# Mutating a minibinder against a Roseimaritima STAS domain protein

Target STAS domain protein: MWELNQQGAVWILSGDQPINSESIAELDQQIQTCFAGAPPKLVLNLQQVPLLDSAGLEWLWDVRTRCEAMGGAFEIAGPTSLCREILQATRLTHHFVVFDDVVTAAGSFAQ

Starting binder, 92 residues: SISLKEALIEYVERLVEEYKATRSGEYKRAVADAFRLLVKILGDVSDNPKIKEILDKMGEIVKKLKKPGLSEEEIDKLIDELLELLKEIKKQ

Predicted structure:
């Protein structure tokens, strides 16, 4: 189950399912609110996400691109060791802003 | 140095090897999704019109590969076409 919460101006998306072709439709539905108004400030909480596959990586790329195009930002918090390995193997780690935990990621927006 | 292009190429080539070793529908889908990822990312970051032309061709082949009901021979043909285009990207 995916859950979207807001802390101030920052949206936080959390869940415990793999990010893959089976979850993309629900993920897209959950984040629509983020794109309705002000430039989105979105944190994806990966702390309980067991796996990313290629479809999941494409989704991450698309969300980052959309956030940036709207003048917002997309950040990743707490990837598991397996998800971190997948990001590293594809060299995508450096194309995302990644934090060890959600509090730090959300705090980065309070400049 | 290891570029994003080189890393994505290695990633898709590894999944092709896994598909050929298993012949599973799960790995066929993984190959298709990996090539789609490569097309998306390299299309977004590259300014090279030759690479973009190759990526357009790859994208069309990926759509065919995602269709249900393909024979093993049809899958092999499409993957071979993708691998040839990948070699062209390596040269750029």
């Amino acid at each position: 189950m995916w859950e979207l919460n807001q802390q101030g101006a920052v949206w936080i998306l959390s869940g415990d399912q793999p990010i893959n072709s089976e979850s993309i439709a629900e993920l897209d539905q959950q984040i629509q609110t983020c794109f309705a108004g002000a430039p989105p400030k979105l944190v994806l909480n990966l702390q309980q996400v067991p796996l990313l596959d290629s479809a999941g990586l494409e989704w991450l790329w698309d969300v980052r691109t959309r956030c940036e195009a709207m003048g917002g930002a997309f950040e990743i918090a707490g990837p598991t060791s397996l998800c971190r390995e997948i990001l590293q193997a594809t060299r995508l780690t450096h194309h995302f802003v990644v934090f060890d935990d959600v509090v730090t990621a959300a705090g980065s927006f309070a400049q | 140095s290891i570029s994003l292009k080189e890393a994505l190429i290695e990633y898709v080539e590894r999944l092709v090897e896994e598909y050929k070793a298993t012949r599973s529908g799960e790995y066929k889908r993984a190959v298709a999704d990996a090539f789609r990822l490569l097309v998306k990312i390299l299309g977004d970051v590259s300014d090279n019109p030759k690479i973009k032309e190759i990526l357009d061709k790859m994208g069309e082949i990926v759509k065919k590969l995602k269709k249900p009901g393909l024979s093993e021979e049809e899958i092999d043909k499409l993957i071979d076409e993708l691998l040839e285009l990948l070699k062209e990207i390596k040269k750029q």

The binder's first two helices face a site that includes the target's Ser54, Leu57, Glu58, Trp61 and Asp62 on one side and Thr90, Arg91, Leu92 and His95 on the other. Nothing here was measured: all structures and outcomes are computed. Each mutant is made from, and compared with, the best design so far, initially the starting binder.

## p.Leu4Tyr, p.Ala34Glu, p.Arg36Gln, p.Asp44Phe

What is the consequence for binding?

Result: Greatly reduced binding is predicted, with no reliable placement. In helix 2, the binder gives up Arg36's salt bridge to target Glu58 and Asp44's hydrogen bond to target Trp61. Either loss could contribute.

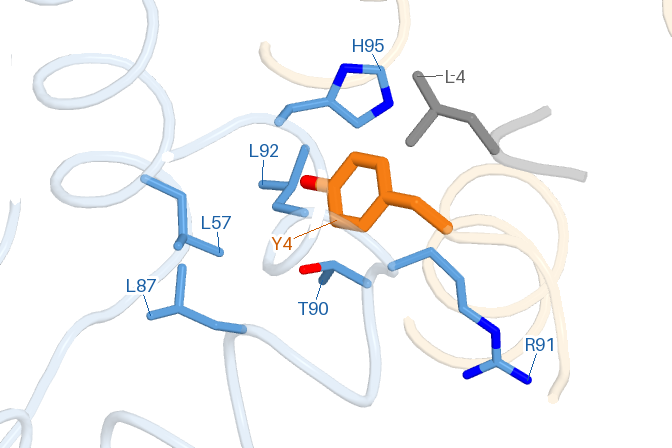
p.Leu4Tyr near target Arg91 and His95, overlaid on the earlier pose, with the old side chain gray, the new orange and target residues blue. Dashes in these pictures mark polar contacts in a single prediction; the text counts only contacts that most of the models share.

## p.Ile2Trp, p.Leu15Asn, p.Asp44Leu

What do these mutations do to binding?

Result: They are predicted to impair it severely, leaving the pose uncertain. Leucine cannot keep Asp44's hydrogen bond to target Trp61, and replacing Leu15 with a polar residue may unsettle helix 1.

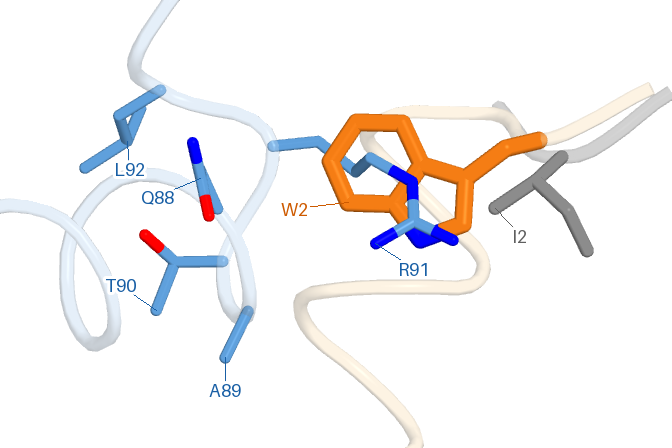
p.Ile2Trp near target Arg91, overlaid on the earlier pose.

## p.Leu8Phe, p.Asp33Leu

Is this mutant a weaker or stronger partner?

Result: Much weaker, the prediction suggests, and without a settled pose. Binder Leu8 rests against target Thr90, where a ring may be too bulky, while Asp33 only grazes target Ser54 and Ala55.

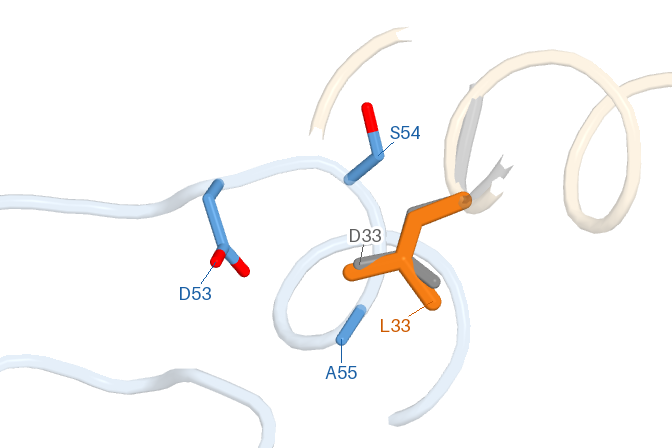
p.Asp33Leu beside target Ser54 and Ala55.

## p.Asp33Ser, p.Asp44Leu

Does this pair damage the interface?

Result: Yes, predicted binding suffers badly, and docking is unreliable. Both mutations remove negative charge from helix 2, and leucine again forfeits the hydrogen bond to target Trp61.

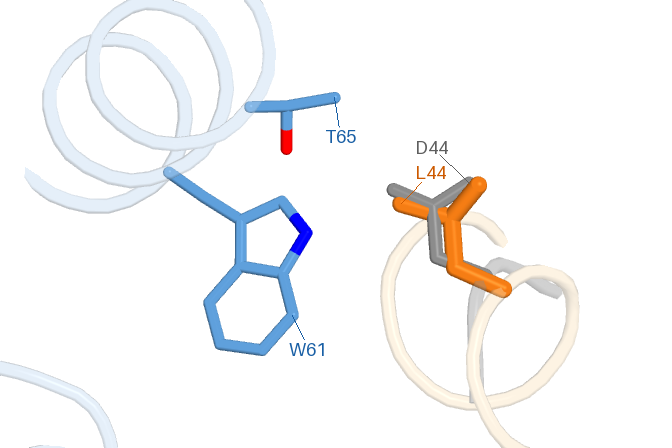
p.Asp44Leu beside target Trp61.

## p.Ala7Val, p.Leu15Met, p.Ala34Ser, p.Leu37Lys

Is this mutant going to bind worse?

Result: Yes, far worse in the prediction, with no dependable pose. Lysine puts a charge where binder Leu37 covers hydrophobic target Leu57, and valine may crowd target Thr90 and Arg91.

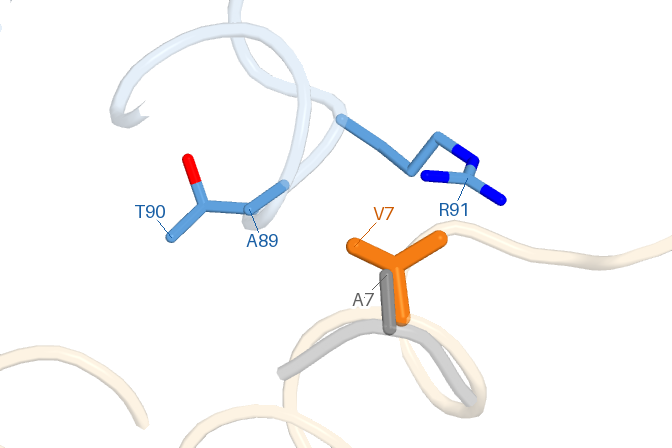
p.Ala7Val near target Thr90 and Arg91, overlaid on the earlier pose.

## p.Tyr11Phe, p.Arg29Asp, p.Ala30Lys

What follows for binding?

Result: Enhanced binding is predicted, and this becomes the best design so far. In helix 1, Phe11 keeps tyrosine's contact with target Thr90 but loses the hydrogen bond to target Ser54. In helix 2, Asp29 makes no lasting contact and Lys30 only brushes that serine, so the contacts do not explain the gain.

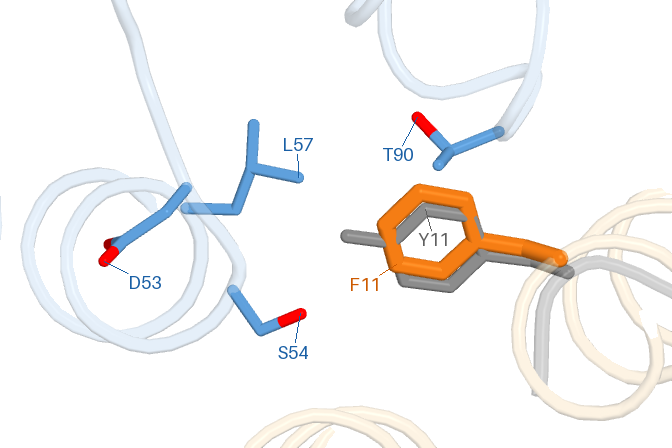
p.Tyr11Phe beside target Ser54 and Thr90.

## p.Ile2Gln, p.Leu4Gln

How do these glutamines affect binding?

Result: They are predicted to enhance it, and both are kept. At the start of helix 1, Leu4 simply lies against target Arg91 and His95. Gln4 still touches the arginine but hydrogen-bonds to the histidine and the backbone of target Thr90, which plausibly suits this polar edge. Binder position 2 lets go of target Arg91, while binder Ser3 gains contact with it.

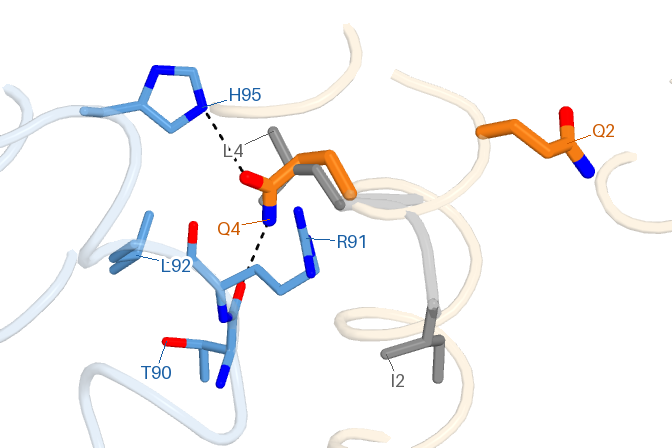
p.Leu4Gln and p.Ile2Gln with target Thr90, Arg91 and His95.

## p.Gln4Leu, p.Val45Thr, p.Ile75Val

Is this a weaker or stronger partner?

Result: Weaker, it appears from the prediction. Restoring leucine removes Gln4's hydrogen bonds, the likeliest cause, and binder Ser3 loses target Arg91. Binder Thr45 touches target Trp61 as valine does, and position 75 lies off the interface in helix 4.

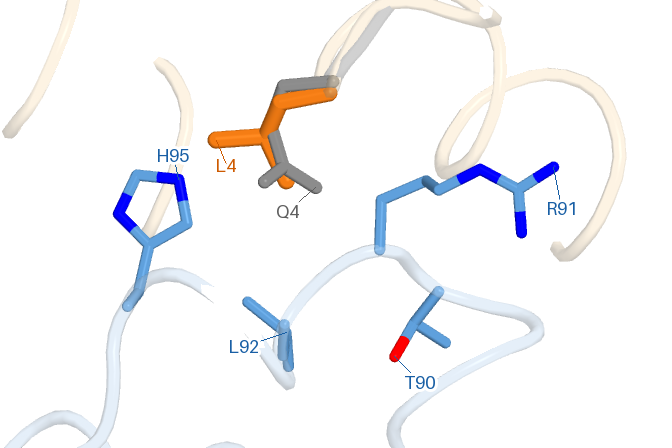
p.Gln4Leu beside target Thr90, Arg91 and His95.

## p.Ile41Val, p.Asp44Glu

Do these helix 2 mutations harm the interface?

Result: Yes, binding is expected to suffer. Yet Val41 still meets target Trp61 and Leu92, Glu44 retains the hydrogen bond to the tryptophan, and binder Leu37 gains target Leu92. The contacts leave the decline unexplained.

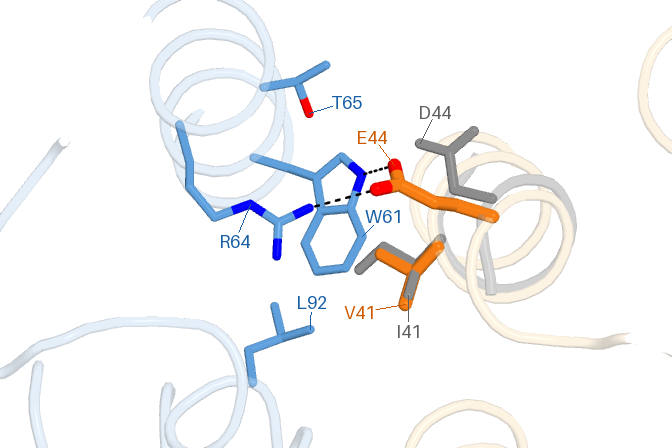
p.Asp44Glu and p.Ile41Val beside target Trp61 and Leu92.

## p.Ser3Trp, p.Ala7Trp, p.Arg36Lys

Will this mutant bind worse?

Result: Yes, much worse by prediction, and its position is uncertain. Large rings replace small binder residues next to target Thr90 and Arg91, probably crowding them. Lys36 keeps the charge that pairs with target Glu58 but has less reach.

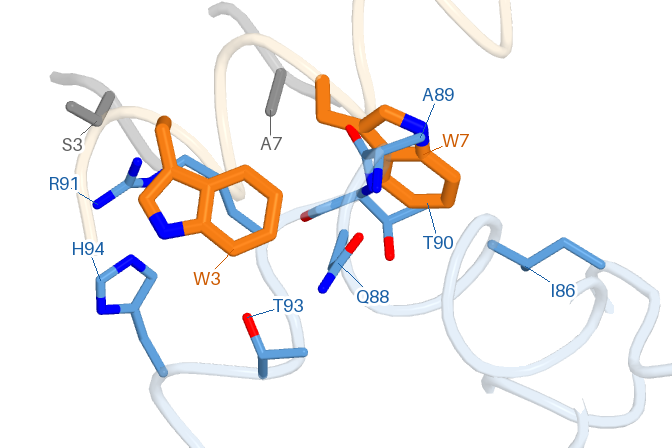
p.Ala7Trp and p.Ser3Trp near target Thr90 and Arg91, overlaid on the earlier pose.

## p.Gln2Lys, p.Asp33His, p.Ile41Val, p.Asp44Ala

What happens to binding?

Result: Predicted binding improves, and all four mutations carry forward. Where Asp33 makes only glancing contact, His33 settles against target Ser54 and Ala55 and hydrogen-bonds to target Glu58. Removing an acid near that glutamate may also ease repulsion. Lys2 forms a backbone hydrogen bond to target Arg91, and Val41 keeps isoleucine's contacts.

Elsewhere, binder Phe11 gains target Ser54 and Leu57, and binder Asp29 hydrogen-bonds to target Ser21. Ala44 gives up the hydrogen bond to target Trp61, which is evidently dispensable here, and binder Val45 also loses touch with that ring.

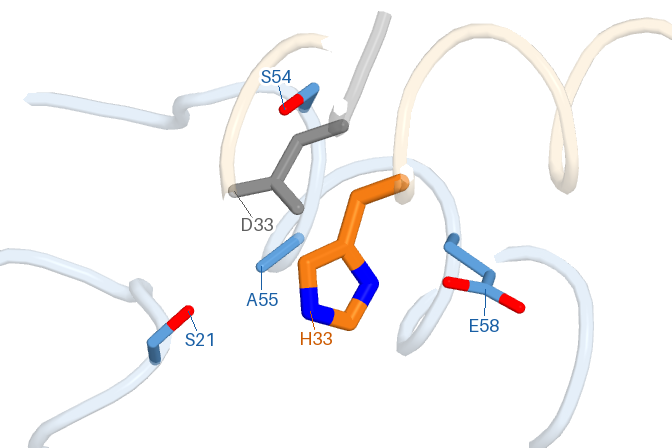
p.Asp33His beside target Ser54, Ala55 and Glu58.

## p.Ala7Gln, p.Leu37Ile

What does this pair do to binding?

Result: It sharply impairs predicted binding, and no trustworthy pose emerges. Glutamine may not fit against target Thr90 and Arg91. Isoleucine branches nearer the backbone than leucine and may fit poorly against target Leu57 and Leu92.

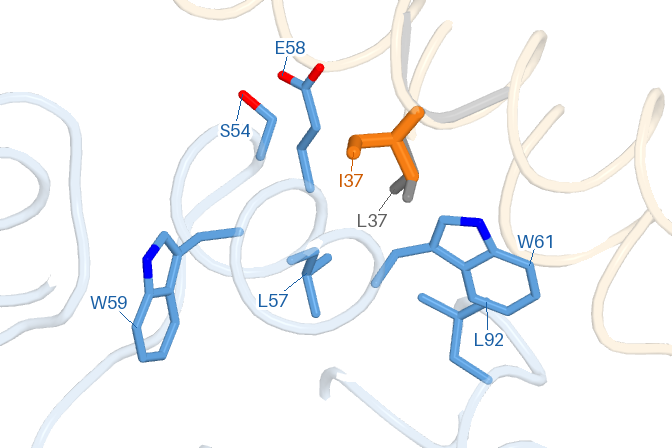
p.Leu37Ile near target Leu57 and Leu92, overlaid on the earlier pose.

## p.Gln4His, p.Phe11Tyr, p.Ala34Ser, p.Leu37Lys

Is this mutant weaker or stronger?

Result: Far weaker, as modelled, with no clear placement. Histidine may not reproduce Gln4's hydrogen bonds, while Tyr11 and Lys37 bring a hydroxyl and a charge to the hydrophobic contact around target Leu57.

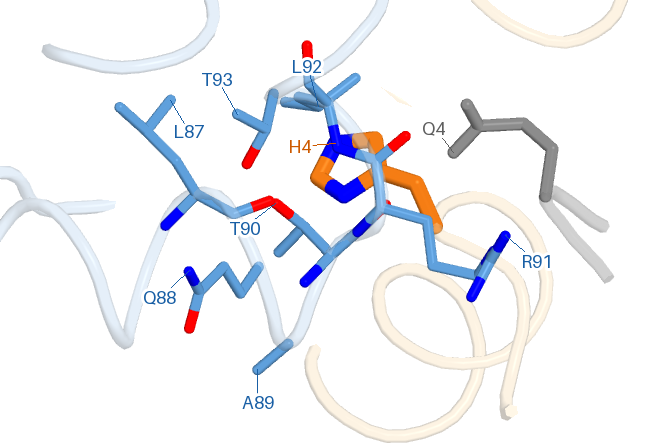
p.Gln4His near target Thr90 and Arg91, overlaid on the earlier pose.

## p.Leu8Lys, p.Arg36Asp, p.Lys40Arg

Is the interface damaged?

Result: Yes, predicted binding suffers heavily, and the pose is doubtful. Asp36 turns a salt bridge with target Glu58 into likely repulsion. Arg40 preserves the charge that pairs with target Glu58 and Asp62, while Lys8 may disturb the packing of helix 1.

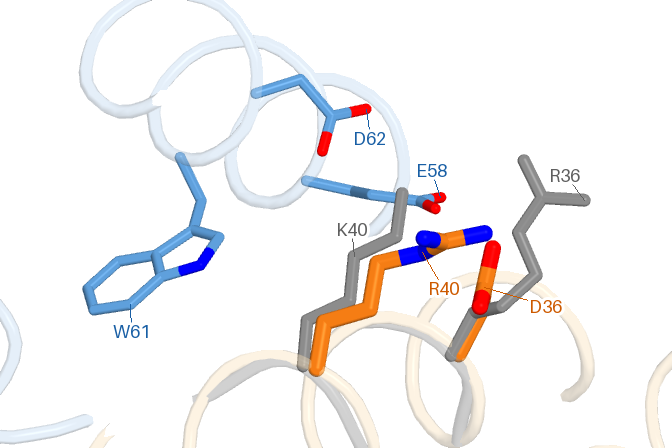
p.Lys40Arg and p.Arg36Asp near target Glu58 and Asp62, overlaid on the earlier pose.

## p.Leu8Ser, p.Ala34Trp, p.Arg36Lys, p.Lys40Phe

Does this mutant bind worse?

Result: Yes, it is predicted to be far worse and cannot be placed reliably. Phenylalanine cannot form Lys40's salt bridges to target Glu58 and Asp62, and binder Trp34 adds considerable bulk near target Ser54.

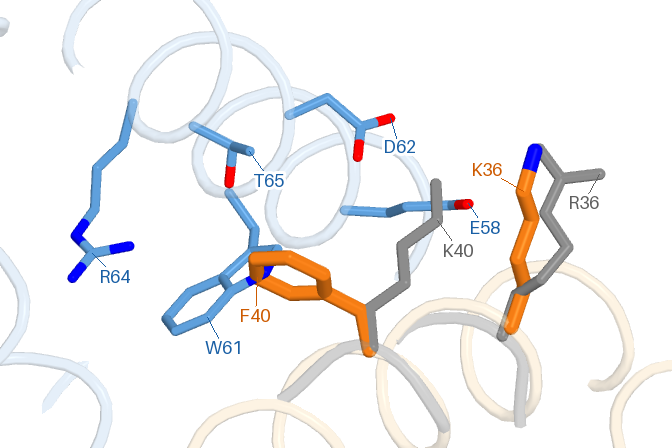
p.Lys40Phe and p.Arg36Lys near target Glu58, Trp61 and Asp62, overlaid on the earlier pose.

## p.Lys30Asp, p.Val41Pro, p.Val45Ile

What is the effect on binding?

Result: A steep reduction is predicted, with an unresolved pose. In the best design so far, Lys30 forms a salt bridge with target Asp53, which aspartate would repel. Proline may also distort helix 2 where it meets target Trp61 and Leu92.

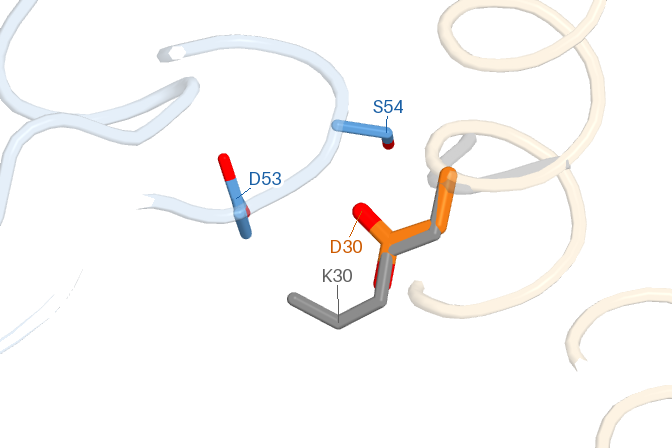
p.Lys30Asp near target Asp53 and Ser54, overlaid on the earlier pose.

## p.Ala7Phe, p.Asp29Ile

How does binding respond?

Result: It is predicted to be greatly impaired. Phe7 adds target Ala89 to alanine's contacts with Thr90 and Arg91, but Ile29 loses the hydrogen bond to target Ser21. Extra contact need not mean a better fit.

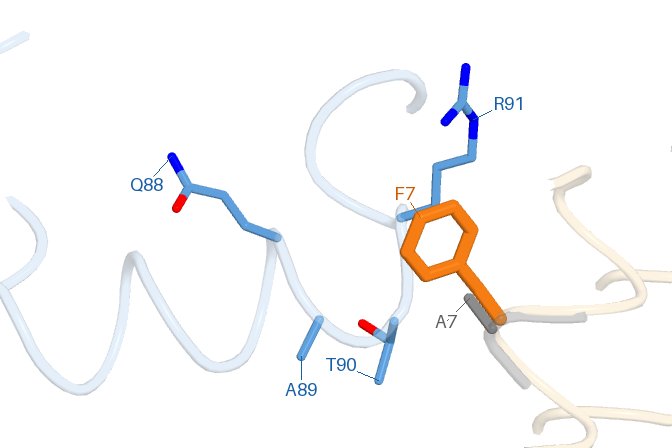
p.Ala7Phe beside target Ala89, Thr90 and Arg91.

## p.Lys2Arg, p.Lys30Phe

Does this pair make a weaker or stronger partner?

Result: Much weaker, according to the prediction. Arg2 adds a hydrogen bond to the backbone of target Ala89, but Phe30 trades the salt bridge to target Asp53 for simple contact. Binder Asp29 loses target Ser21, and binder Leu37 and Val41 lose target Leu92, suggesting that helix 2 shifts.

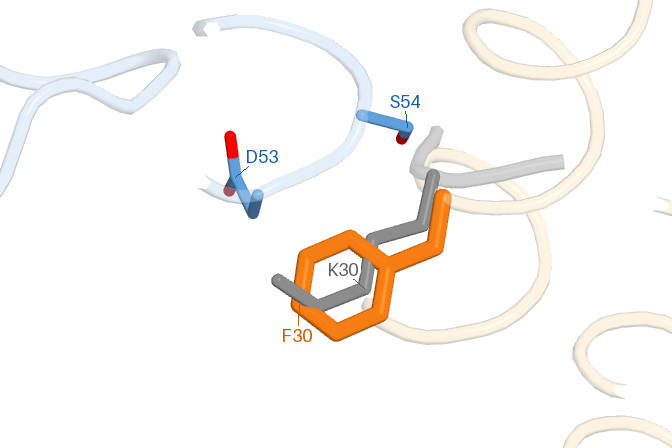
p.Lys30Phe beside target Asp53 and Ser54.

## p.Ser3Gln, p.Phe11Leu, p.Val41Ile

Do these mutations hurt the interface?

Result: Yes, modelled binding suffers greatly. Gln3 and Ile41 keep their predecessors' contacts, but Leu11 loses target Ser54 and Leu57 and hardly reaches Thr90, so the missing ring is the likeliest cause. Binder Lys2 and Lys30 also lose their bonds to target Arg91 and Asp53, respectively.

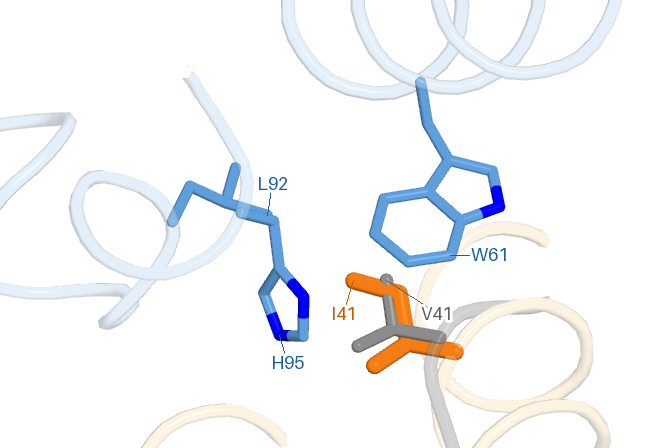
p.Val41Ile beside target Trp61 and Leu92.

## The best design and what the target wants

The best design overall carries p.Ile2Lys, p.Leu4Gln, p.Tyr11Phe, p.Arg29Asp, p.Ala30Lys, p.Asp33His, p.Ile41Val and p.Asp44Ala. It is predicted to bind far better than the starting binder, with a confidently modelled interface.

Final sequence: SKSQKEALIEFVERLVEEYKATRSGEYKDKVAHAFRLLVKVLGAVSDNPKIKEILDKMGEIVKKLKKPGLSEEEIDKLIDELLELLKEIKKQ

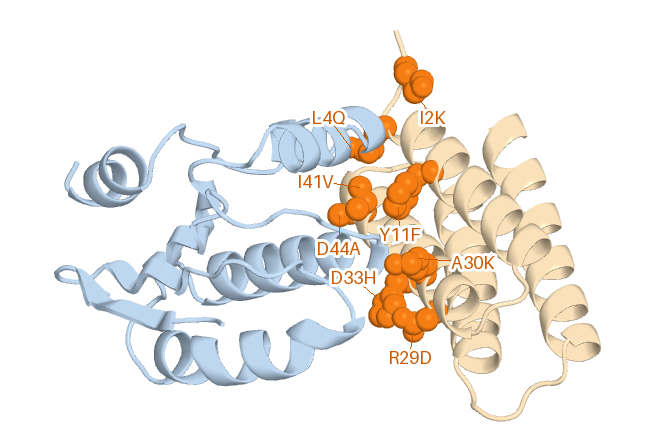
The final complex, with the target pale blue, the binder pale orange and side chains that differ from the start as orange spheres.

Since mutations always come in groups, each position's role is an inference. The predictions favor a hydrophobic center, with binder Phe11, Leu37 and Val41 covering target Leu57, Trp61, Thr90 and Leu92. Around it they favor positive binder residues facing the target's acids: Lys30 at Asp53, Arg36 at Glu58, and Lys40 at Glu58 and Asp62. Hydrogen bonds complete the rim, from binder Gln4 to target Thr90 and His95, His33 to target Glu58, Asp29 to target Ser21, and the Lys2 backbone to target Arg91.

The predictions disfavor mutants that enlarge binder Ala7, replace Leu8 or Leu37, remove the ring at position 11, put a large hydrophobic residue at position 44, or strip the positive charge from positions 30, 36 or 40.